# Mutating a nanobody against holo-[acyl-carrier-protein] synthase

The target is a bacterial holo-[acyl-carrier-protein] synthase, the enzyme that activates acyl carrier protein by attaching its phosphopantetheine arm. The site combines a short helical stretch, neighboring strands and loops, and the end of the chain. The binder is a nanobody of 123 residues, numbered sequentially along the chain, as is the target. All structures here are computed, and every verdict on binding is a prediction drawn from them, with nothing measured.

Target sequence: MMKQLGVDIVAVARIRTLGERYGERFLNRVYSASELSTCDRPDRWQCLAGRWAAKEAVIKLLPSRDLPTLREVEIAPGPEGAPIAVIRGTPWFNCSLSISHERDYAVAVAMVIQGEYGSMYESGDS

Starting binder: QVQLVESGGGLVQAGGSLRLSCAASGANVRFGDATWFRQAPGKEREFVAAVKSSDGSTTYLPSVKGRFTISRDNAKNTVYLQMSSLKPEDTAVYYCGGYVRDRDRGGKVFYYWGQGTQVTVSS

This is the structural model for those sequences.
């Protein structure tokens, strides 16, 4: 049974500490080039923490088989600015995603409106 | 300024065909992975098709697979959606989105969306 709601909260200091201690090796393992480009701004650590929370929230909605890594769940701006999840290169529009943060914490909520992940998309190679 | 510009929409009878184009503007850009989605009035956004730049692999909404084909022309920084056997339920504004590497911004990669093109399928 697919979960309908995922939520996660992340301390901004945790992400900052990992980023400052382990540098780009850590960042590249978790974030795509696009996510790092988007978060290259004064509130970088809040931006990255929000995306971490979003990745975790999305993963909680997925079947427990063959889960994506954090890097494989990309958080991109949607057409009107709201975030969307792009999983292994395919946007998941049926997942509604919201991210909020204050100075110290980021929270993300992901909700599936209808259907299961995977059943909504078919490969073009057949 | 980098933009994704859709074109090719219009009015077509059921059973007809249209080819949508999405071009990445800019002097020093490279269009990466791309996606089409659509939205009809009063309805939720709906994924239609995606193509990866790395290996050309594609993914489709089940209801359009076999009728729609996404493809890319890297030399023109353009992605296409060939739509065939159109049905009235395909009526929507079609949007493209995707990653664009912008060499004028340090080679950074950003995700862009176009402003959309209307497709209307009459019965």
């Amino acid at each position: 049974m697919m979960k309908q709601l995922g939520v996660d909260i992340v301390a901004v200091a945790r992400i900052r500490t990992l980023g400052e201690r382990y540098g780009e090796r850590f960042l590249n393992r978790v974030y795509s080039a696009s996510e790092l480009s988007t978060c290259d701004r004064p509130d970088r650590w809040q931006c990255l923490a929000g995306r971490w929370a979003a990745k975790e929230a999305v993963i909680k909605l997925l079947p427990s088989r063959d889960l994506p890594t954090l890097r494989e769940v990309e958080i991109a701006p949607g057409p009107e600015g709201a975030p969307i999840a792009v999983i292994r290169g395919t946007p998941w529009f049926n997942c509604s995603l919201s991210i909020s943060h204050e100075r110290d914490y980021a929270v993300a909520v992901a909700m599936v409106i209808q259907g299961e992940y995977g059943s909504m998309y078919e490969s073009g190679d057949s | 300024q980098v933009q994704l510009v859709e074109s090719g929409g219009g009015l077509v009878q059921a059973g007809g065909s249209l080819r949508l184009s999405c071009a990445a503007s800019g002097a020093n850009v490279r269009f990466g992975d791309a996606t089409w989605f659509r939205q009809a009035p009063g309805k939720e956004r709906e994924f239609v098709a995606a193509v990866k730049s790395s290996d050309g692999s594609t993914t489709y909404l089940p209801s359009v697979k076999g009728r729609f084909t996404i493809s890319r022309d890297n030399a023109k920084n353009t992605v296409y959606l060939q739509m065939s056997s159109l049905k009235p339920e395909d009526t929507a504004v079609y949007y493209c989105g995707g990653y664009v590497r912008d060499r004028d911004r340090g080679g950074k990669v950003f995700y862009y969306w176009g402003q959309g093109t209307q497709v209307t399928v009459s019965s």

In the starting model, the binder's CDR3 loop lies against target A33, S34, S37, D40, E74, A76 and P77. Its framework covers target P79, P91 and F93, while CDR2 and adjoining residues follow the target's tail, M120 to S126. Each variant carries mutations in the binder and is compared with the reference, the best design up to that point.

## Variant 1: Y to D at position 99, Y to N at position 111

This pair of mutations appears, in the model, to impair binding severely. In the reference, binder Y99 rests against target S34 and E74 and hydrogen-bonds to E74, while binder Y111 lies on target A76 and P77.

The variant cannot be placed reliably on the target, so any explanation is an inference from the old contacts. Aspartate would bring a negative charge near E74, and asparagine offers little surface to the nonpolar A76 and P77. The reference stays.

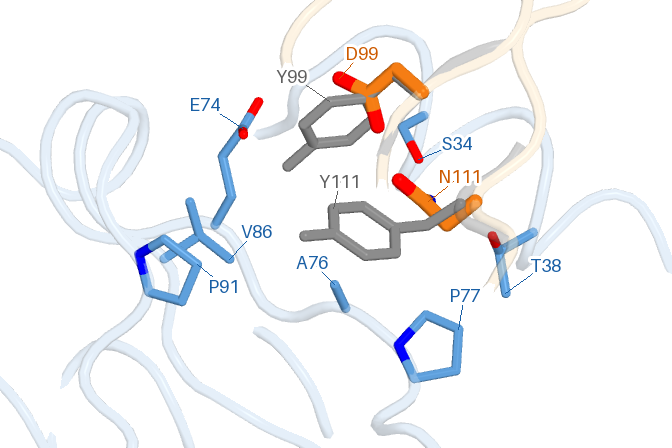
Y to D at 99 and Y to N at 111, overlaid on the reference pose near target S34, E74, A76 and P77, with old side chains gray, new ones orange and target residues blue. These views use one predicted model apiece and draw its polar contacts as dashes; the description keeps to bonds found in a majority of the models.

## Variant 2: Y to F at position 99, Y to L at position 111

Predicted binding is greatly diminished by these mutations, and no dependable pose emerges. Phenylalanine keeps the ring at 99 but lacks the hydroxyl that can bond to target E74. Leucine keeps position 111 hydrophobic but replaces a flat ring with a shorter, branched group. Preserving nonpolar character at both positions is evidently not enough, although the two effects cannot be separated.

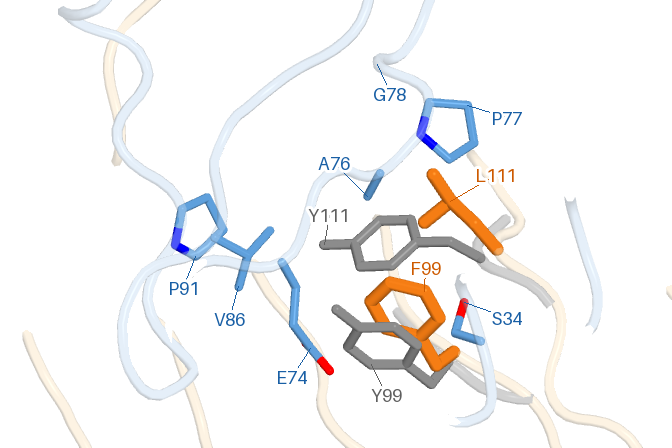
Y to F at 99 and Y to L at 111, overlaid on the reference pose beside target S34, E74, A76 and P77.

## Variant 3: K to Q at position 52, Y to D at position 111

The predicted verdict on this variant is a much weaker binder. In the reference, binder K52 in CDR2 hydrogen-bonds to the backbone of target R88. Glutamine can also donate a hydrogen bond, but it is shorter and uncharged. Aspartate at 111 would put a charge where a ring covers target A76 and P77, which seems the harsher change. With the binder's position unresolved, that remains a guess.

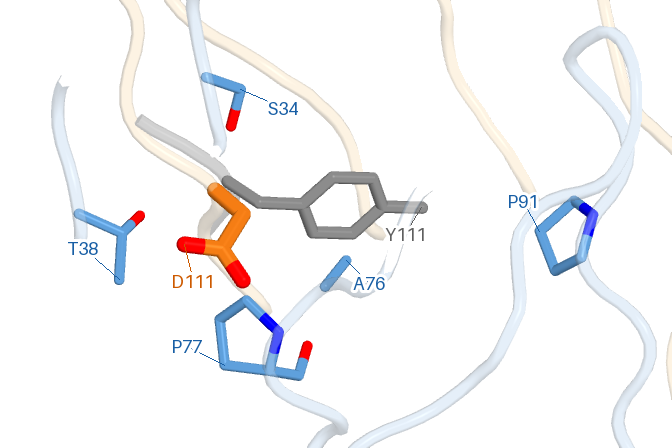
Y to D at 111, overlaid on the reference pose near target S34, A76 and P77.

## Variant 4: K to Y at position 108, F to S at position 110

This form is predicted to perform far worse than the reference, and it finds no convincing placement. Binder K108 and F110 both lean on S37 in the target helix, and K108 forms a salt bridge with target D40. Tyrosine cannot supply that positive charge, and serine removes most of the bulk at 110. Either loss could loosen CDR3 from the helix.

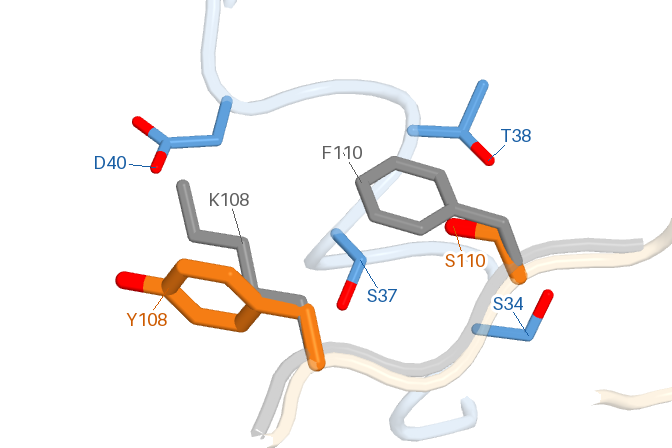
K to Y at 108 and F to S at 110, overlaid on the reference pose by target S34, S37, T38 and D40.

## Variant 5: Y to F at position 99, K to H at position 108

For this combination, computed binding is much lower, again without a trustworthy pose. Position 99 loses its hydroxyl near target E74. Histidine, shorter than lysine and mostly neutral, is a poor partner for target D40. Both replacements of K108 accompany large losses, which suggests that the salt bridge matters, but neither is tested alone.

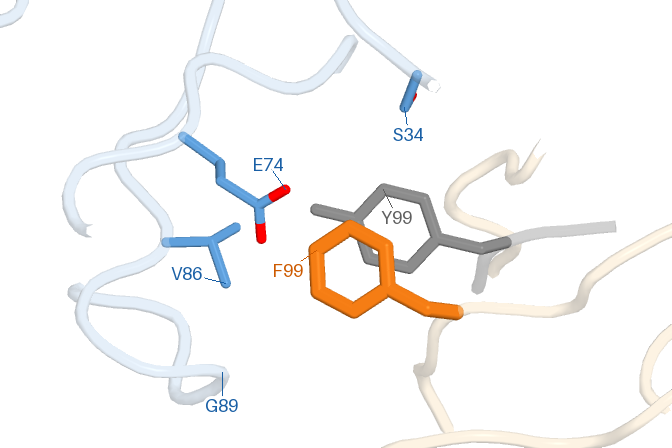
Y to F at 99, shown with target S34, E74, V86 and G89.

## Variant 6: T to Q at position 58, Y to H at position 111

According to the model, these mutations likely diminish binding sharply and leave the binding mode uncertain. Binder T58 in CDR2 pairs backbone to backbone with target G124, a bond that glutamine could in principle keep. Histidine retains an aromatic ring at 111, but a smaller and more polar one, which may cover target A76 and P77 poorly.

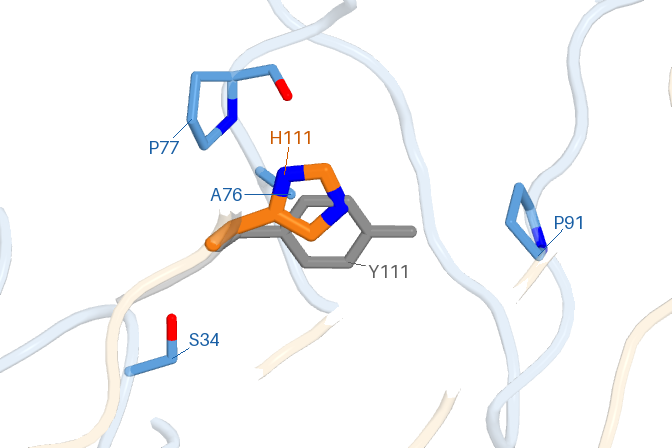
Y to H at 111, overlaid on the reference pose near target S34, A76 and P77.

## Variant 7: T to V at position 58, Y to R at position 111

Modeled together, these changes appear to impair binding heavily, with no reliable pose. Valine has nearly the shape of threonine and the same backbone groups to offer target G124. Suspicion therefore falls more on arginine, whose flexible, charged side chain is an unlikely substitute for a ring lying on target P77.

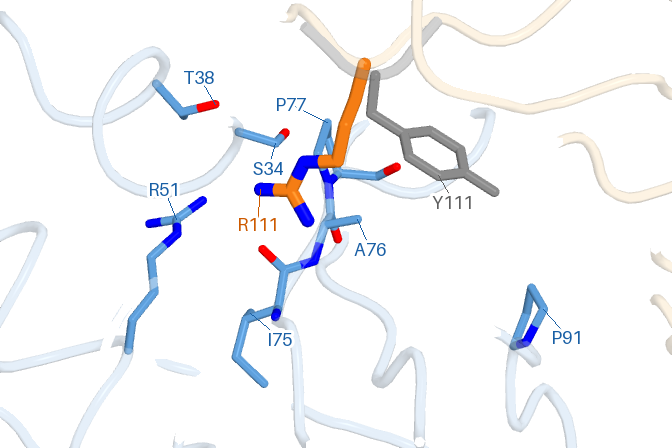
Y to R at 111, overlaid on the reference pose among target S34, R51, A76 and P77.

## Variant 8: T to E at position 58, Y to S at position 111

Binding is predicted to be strongly diminished by this pair, and the model does not settle on a placement. Glutamate adds negative charge near a target tail that already carries E122 and D125. Serine would leave target A76 and P77 largely uncovered. Every replacement of Y111 so far accompanies a large loss, though always alongside another mutation.

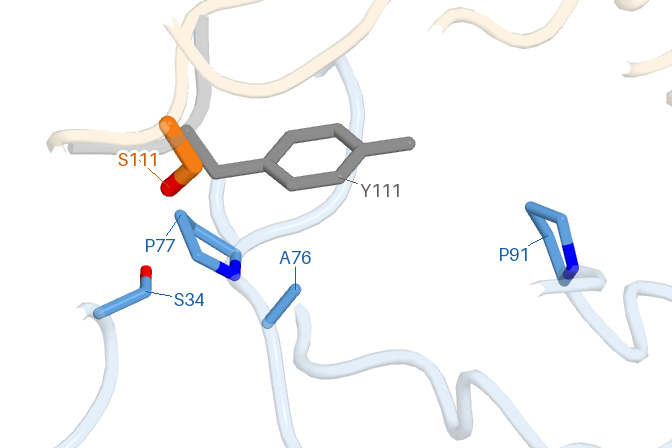
Y to S at 111, overlaid on the reference pose near target S34, A76 and P77.

## Variant 9: K to G at position 52, Y to I at position 99

The predicted verdict here is an improved binder. Neither new residue makes a lasting contact: G52 gives up the bond to the backbone of target R88, and I99 gives up the tyrosine's hold on target S34 and E74.

Binder Y111 takes over, now touching S34 and E74 and hydrogen-bonding to E74 while still lying on A76 and P77. A plausible reading is that removing the ring at 99 makes room for its neighbor, which phenylalanine would not do. The gain cannot be assigned to one mutation, and both pass into the new reference.

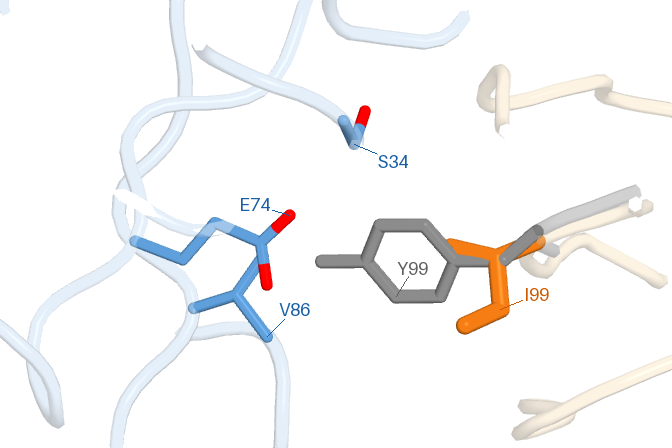
Y to I at 99, shown with target S34, E74 and V86.

## Variant 10: G to K at position 52, V to E at position 109

This form is predicted to perform better than the reference. The restored lysine only grazes target R88. Binder V109 touches just target A33 in the reference, whereas E109 lies against A33 and S34 and makes a backbone hydrogen bond to S37.

Valine makes those same contacts in the starting design, and glutamate forms no salt bridge. The benefit may therefore come from how the loop sits rather than from charge, and the lysine may share in it. Both mutations are carried forward.

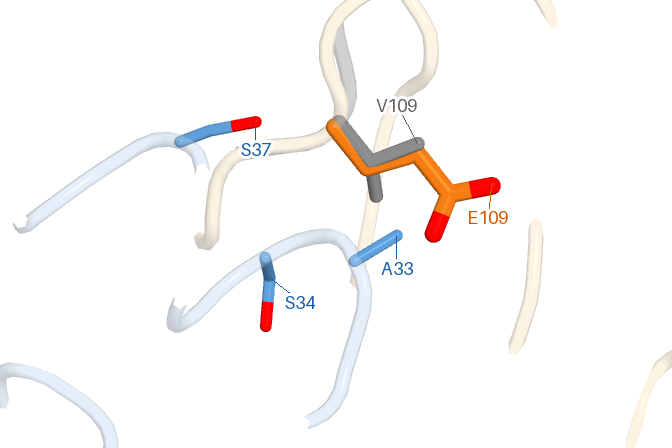
V to E at 109, shown with target A33, S34 and S37.

## Variant 11: T to W at position 58, Y to W at position 111

For this pair, predicted binding is higher. Binder W58 keeps the backbone pairing with target G124, spreads along the tail from E122 to S126, and hydrogen-bonds to the backbone of D125. Binder W111 keeps the bond to target E74 and the cover over A76 and P77, leaving S34 and reaching V86. Tryptophan plausibly suits both places because it combines a broad, flat surface with a hydrogen-bond donor.

Neighboring binder residues adjust. T59 gains contact with target T90 and a hydrogen bond to S123, while Y60 loses contact with G124 and K65 loses its bond to the S123 backbone. The two tryptophans enter the reference together, their separate contributions unknown.

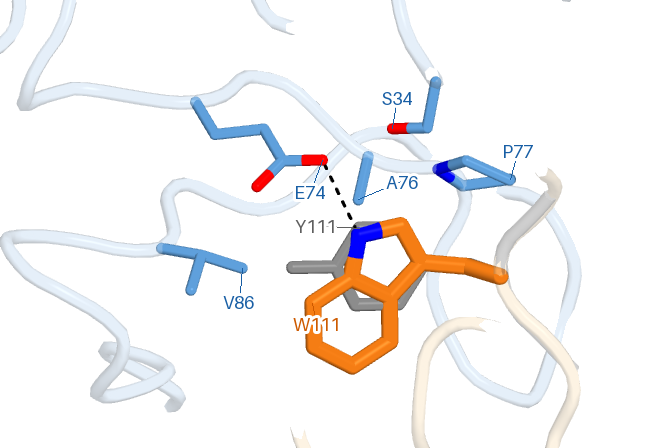
Y to W at 111, shown with target S34, E74, A76, P77 and V86.

## Variant 12: E to A at position 109, F to L at position 110

These mutations likely have little effect on modeled binding. Binder A109 no longer packs against target A33 and S34, but its backbone hydrogen-bonds to S34 and S37. L110 rests on S37 as phenylalanine does. This supports the idea that position 109 works largely through its backbone, and suggests that 110 need not be aromatic. The reference is unchanged.

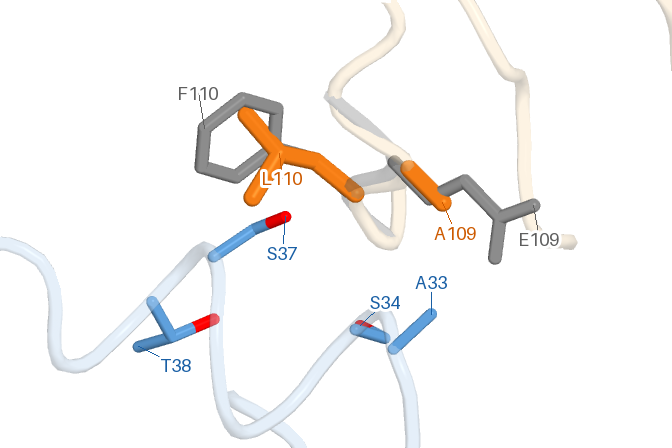
E to A at 109 and F to L at 110, shown with target A33, S34, S37 and T38.

## Variant 13: S to G at position 57, I to V at position 99

In the model, these changes appear to leave binding about the same. Binder S57 sits against target D125, and glycine only brushes G124 and D125. I99 makes glancing contact with target S34 and E74, and valine with E74 alone. Neither side chain seems to bear much load, and neither mutation is kept.

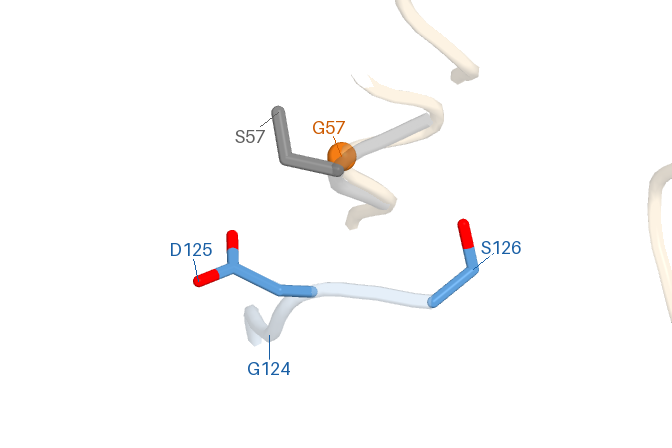
S to G at 57, shown with target G124, D125 and S126.

## Variant 14: K to G at position 52, F to I at position 110

Predicted binding is greatly diminished by this pair, and no dependable pose remains. In the reference, binder K52 touches target G89 and F110 touches target S37.

Glycine at 52 is tolerated in variant 9, and leucine at 110 in variant 12. Isoleucine branches closer to the backbone than leucine and may disturb the loop, or glycine may be costlier in this newer background. The contacts do not decide between these.

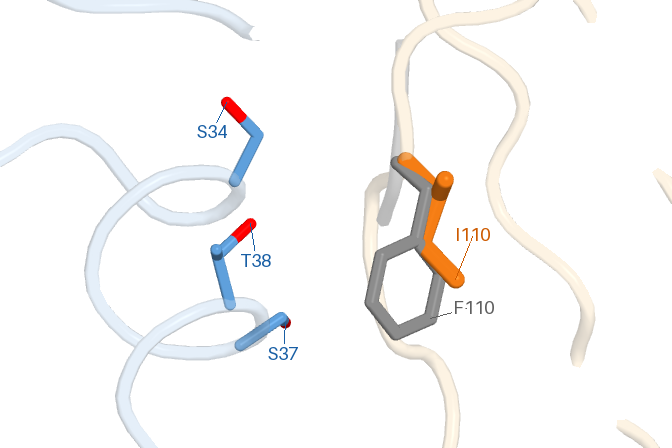
F to I at 110, overlaid on the reference pose by target S34, S37 and T38.

## Variant 15: W to H at position 58, E to L at position 109

The predicted verdict is a much weaker binder, with no settled placement. Histidine is probably too small to match tryptophan's coverage of target E122 to S126, and leucine puts a bulky nonpolar group beside target A33 and S34. Yet earlier designs bind in the model with threonine at 58 and valine at 109, so the contacts do not explain the size of the loss.

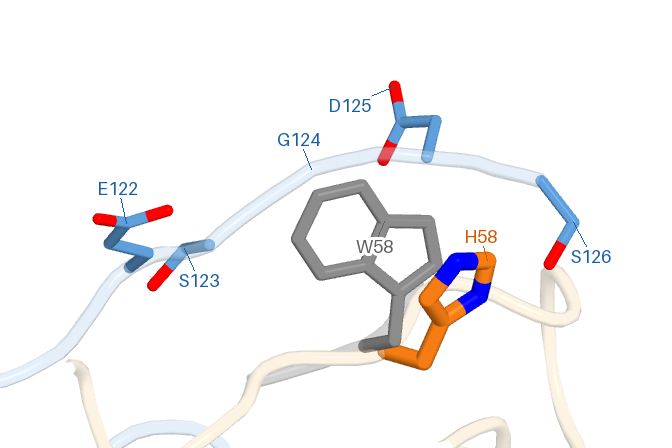
W to H at 58, overlaid on the reference pose along target E122 to S126.

## Variant 16: S to D at position 57, I to V at position 99

This form is predicted to perform on a par with the reference. Binder D57 brings a negative charge close to target D125, and V99 again just grazes target E74. The expected repulsion carries no evident cost, perhaps because water screens charges at the edge of an interface. The reference stays.

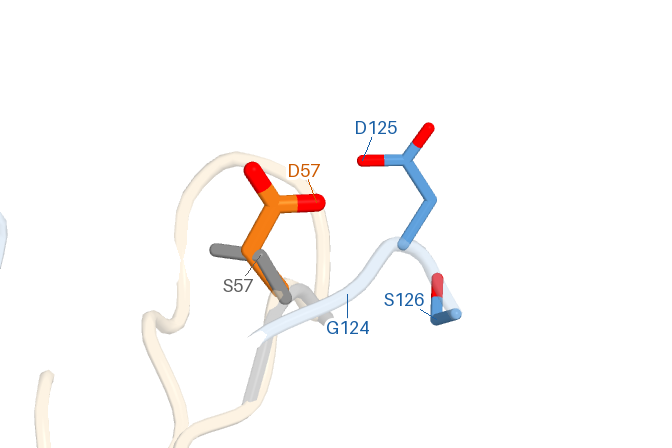
S to D at 57, shown with target G124, D125 and S126.

## The best design

The best design is variant 11, which has a confidently modeled interface and is predicted to bind far better than the start. It carries T to W at position 58, Y to I at position 99, V to E at position 109 and Y to W at position 111, with the original lysine back at 52.

Final binder: QVQLVESGGGLVQAGGSLRLSCAASGANVRFGDATWFRQAPGKEREFVAAVKSSDGSWTYLPSVKGRFTISRDNAKNTVYLQMSSLKPEDTAVYYCGGIVRDRDRGGKEFWYWGQGTQVTVSS

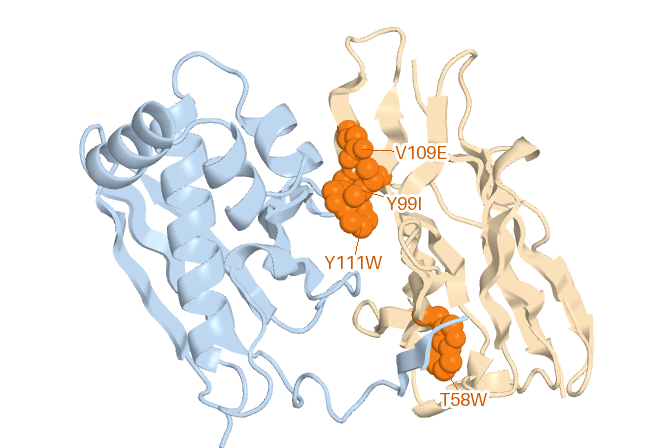
The whole final complex, with the target pale blue, the binder pale orange and side chains that differ from the start as orange spheres.

## What this target wants from a binder

The predictions favor a large aromatic residue at binder position 111 that covers target A76 and P77 and donates a hydrogen bond to E74, with a modest aliphatic neighbor, isoleucine or valine, at 99. They favor tryptophan at 58, lying along the target's tail while its backbone pairs with G124.

Near the target helix, they favor lysine at 108 facing D40, and phenylalanine or leucine at 110 against S37. Position 109 accepts glutamate or alanine, with its backbone bonded to S37, and position 57 is permissive. Binder F37, F47 and W113 provide aromatic cover around target P79, P91 and F93 in both the starting and final models, although no variant tests them.

The predictions disfavor small, charged or aliphatic residues at 111, loss of the positive charge at 108, phenylalanine or aspartate at 99, and serine or isoleucine at 110. The same holds for histidine at 58 combined with leucine at 109. All of these warnings come from paired mutations, so each applies most firmly to the combination modeled.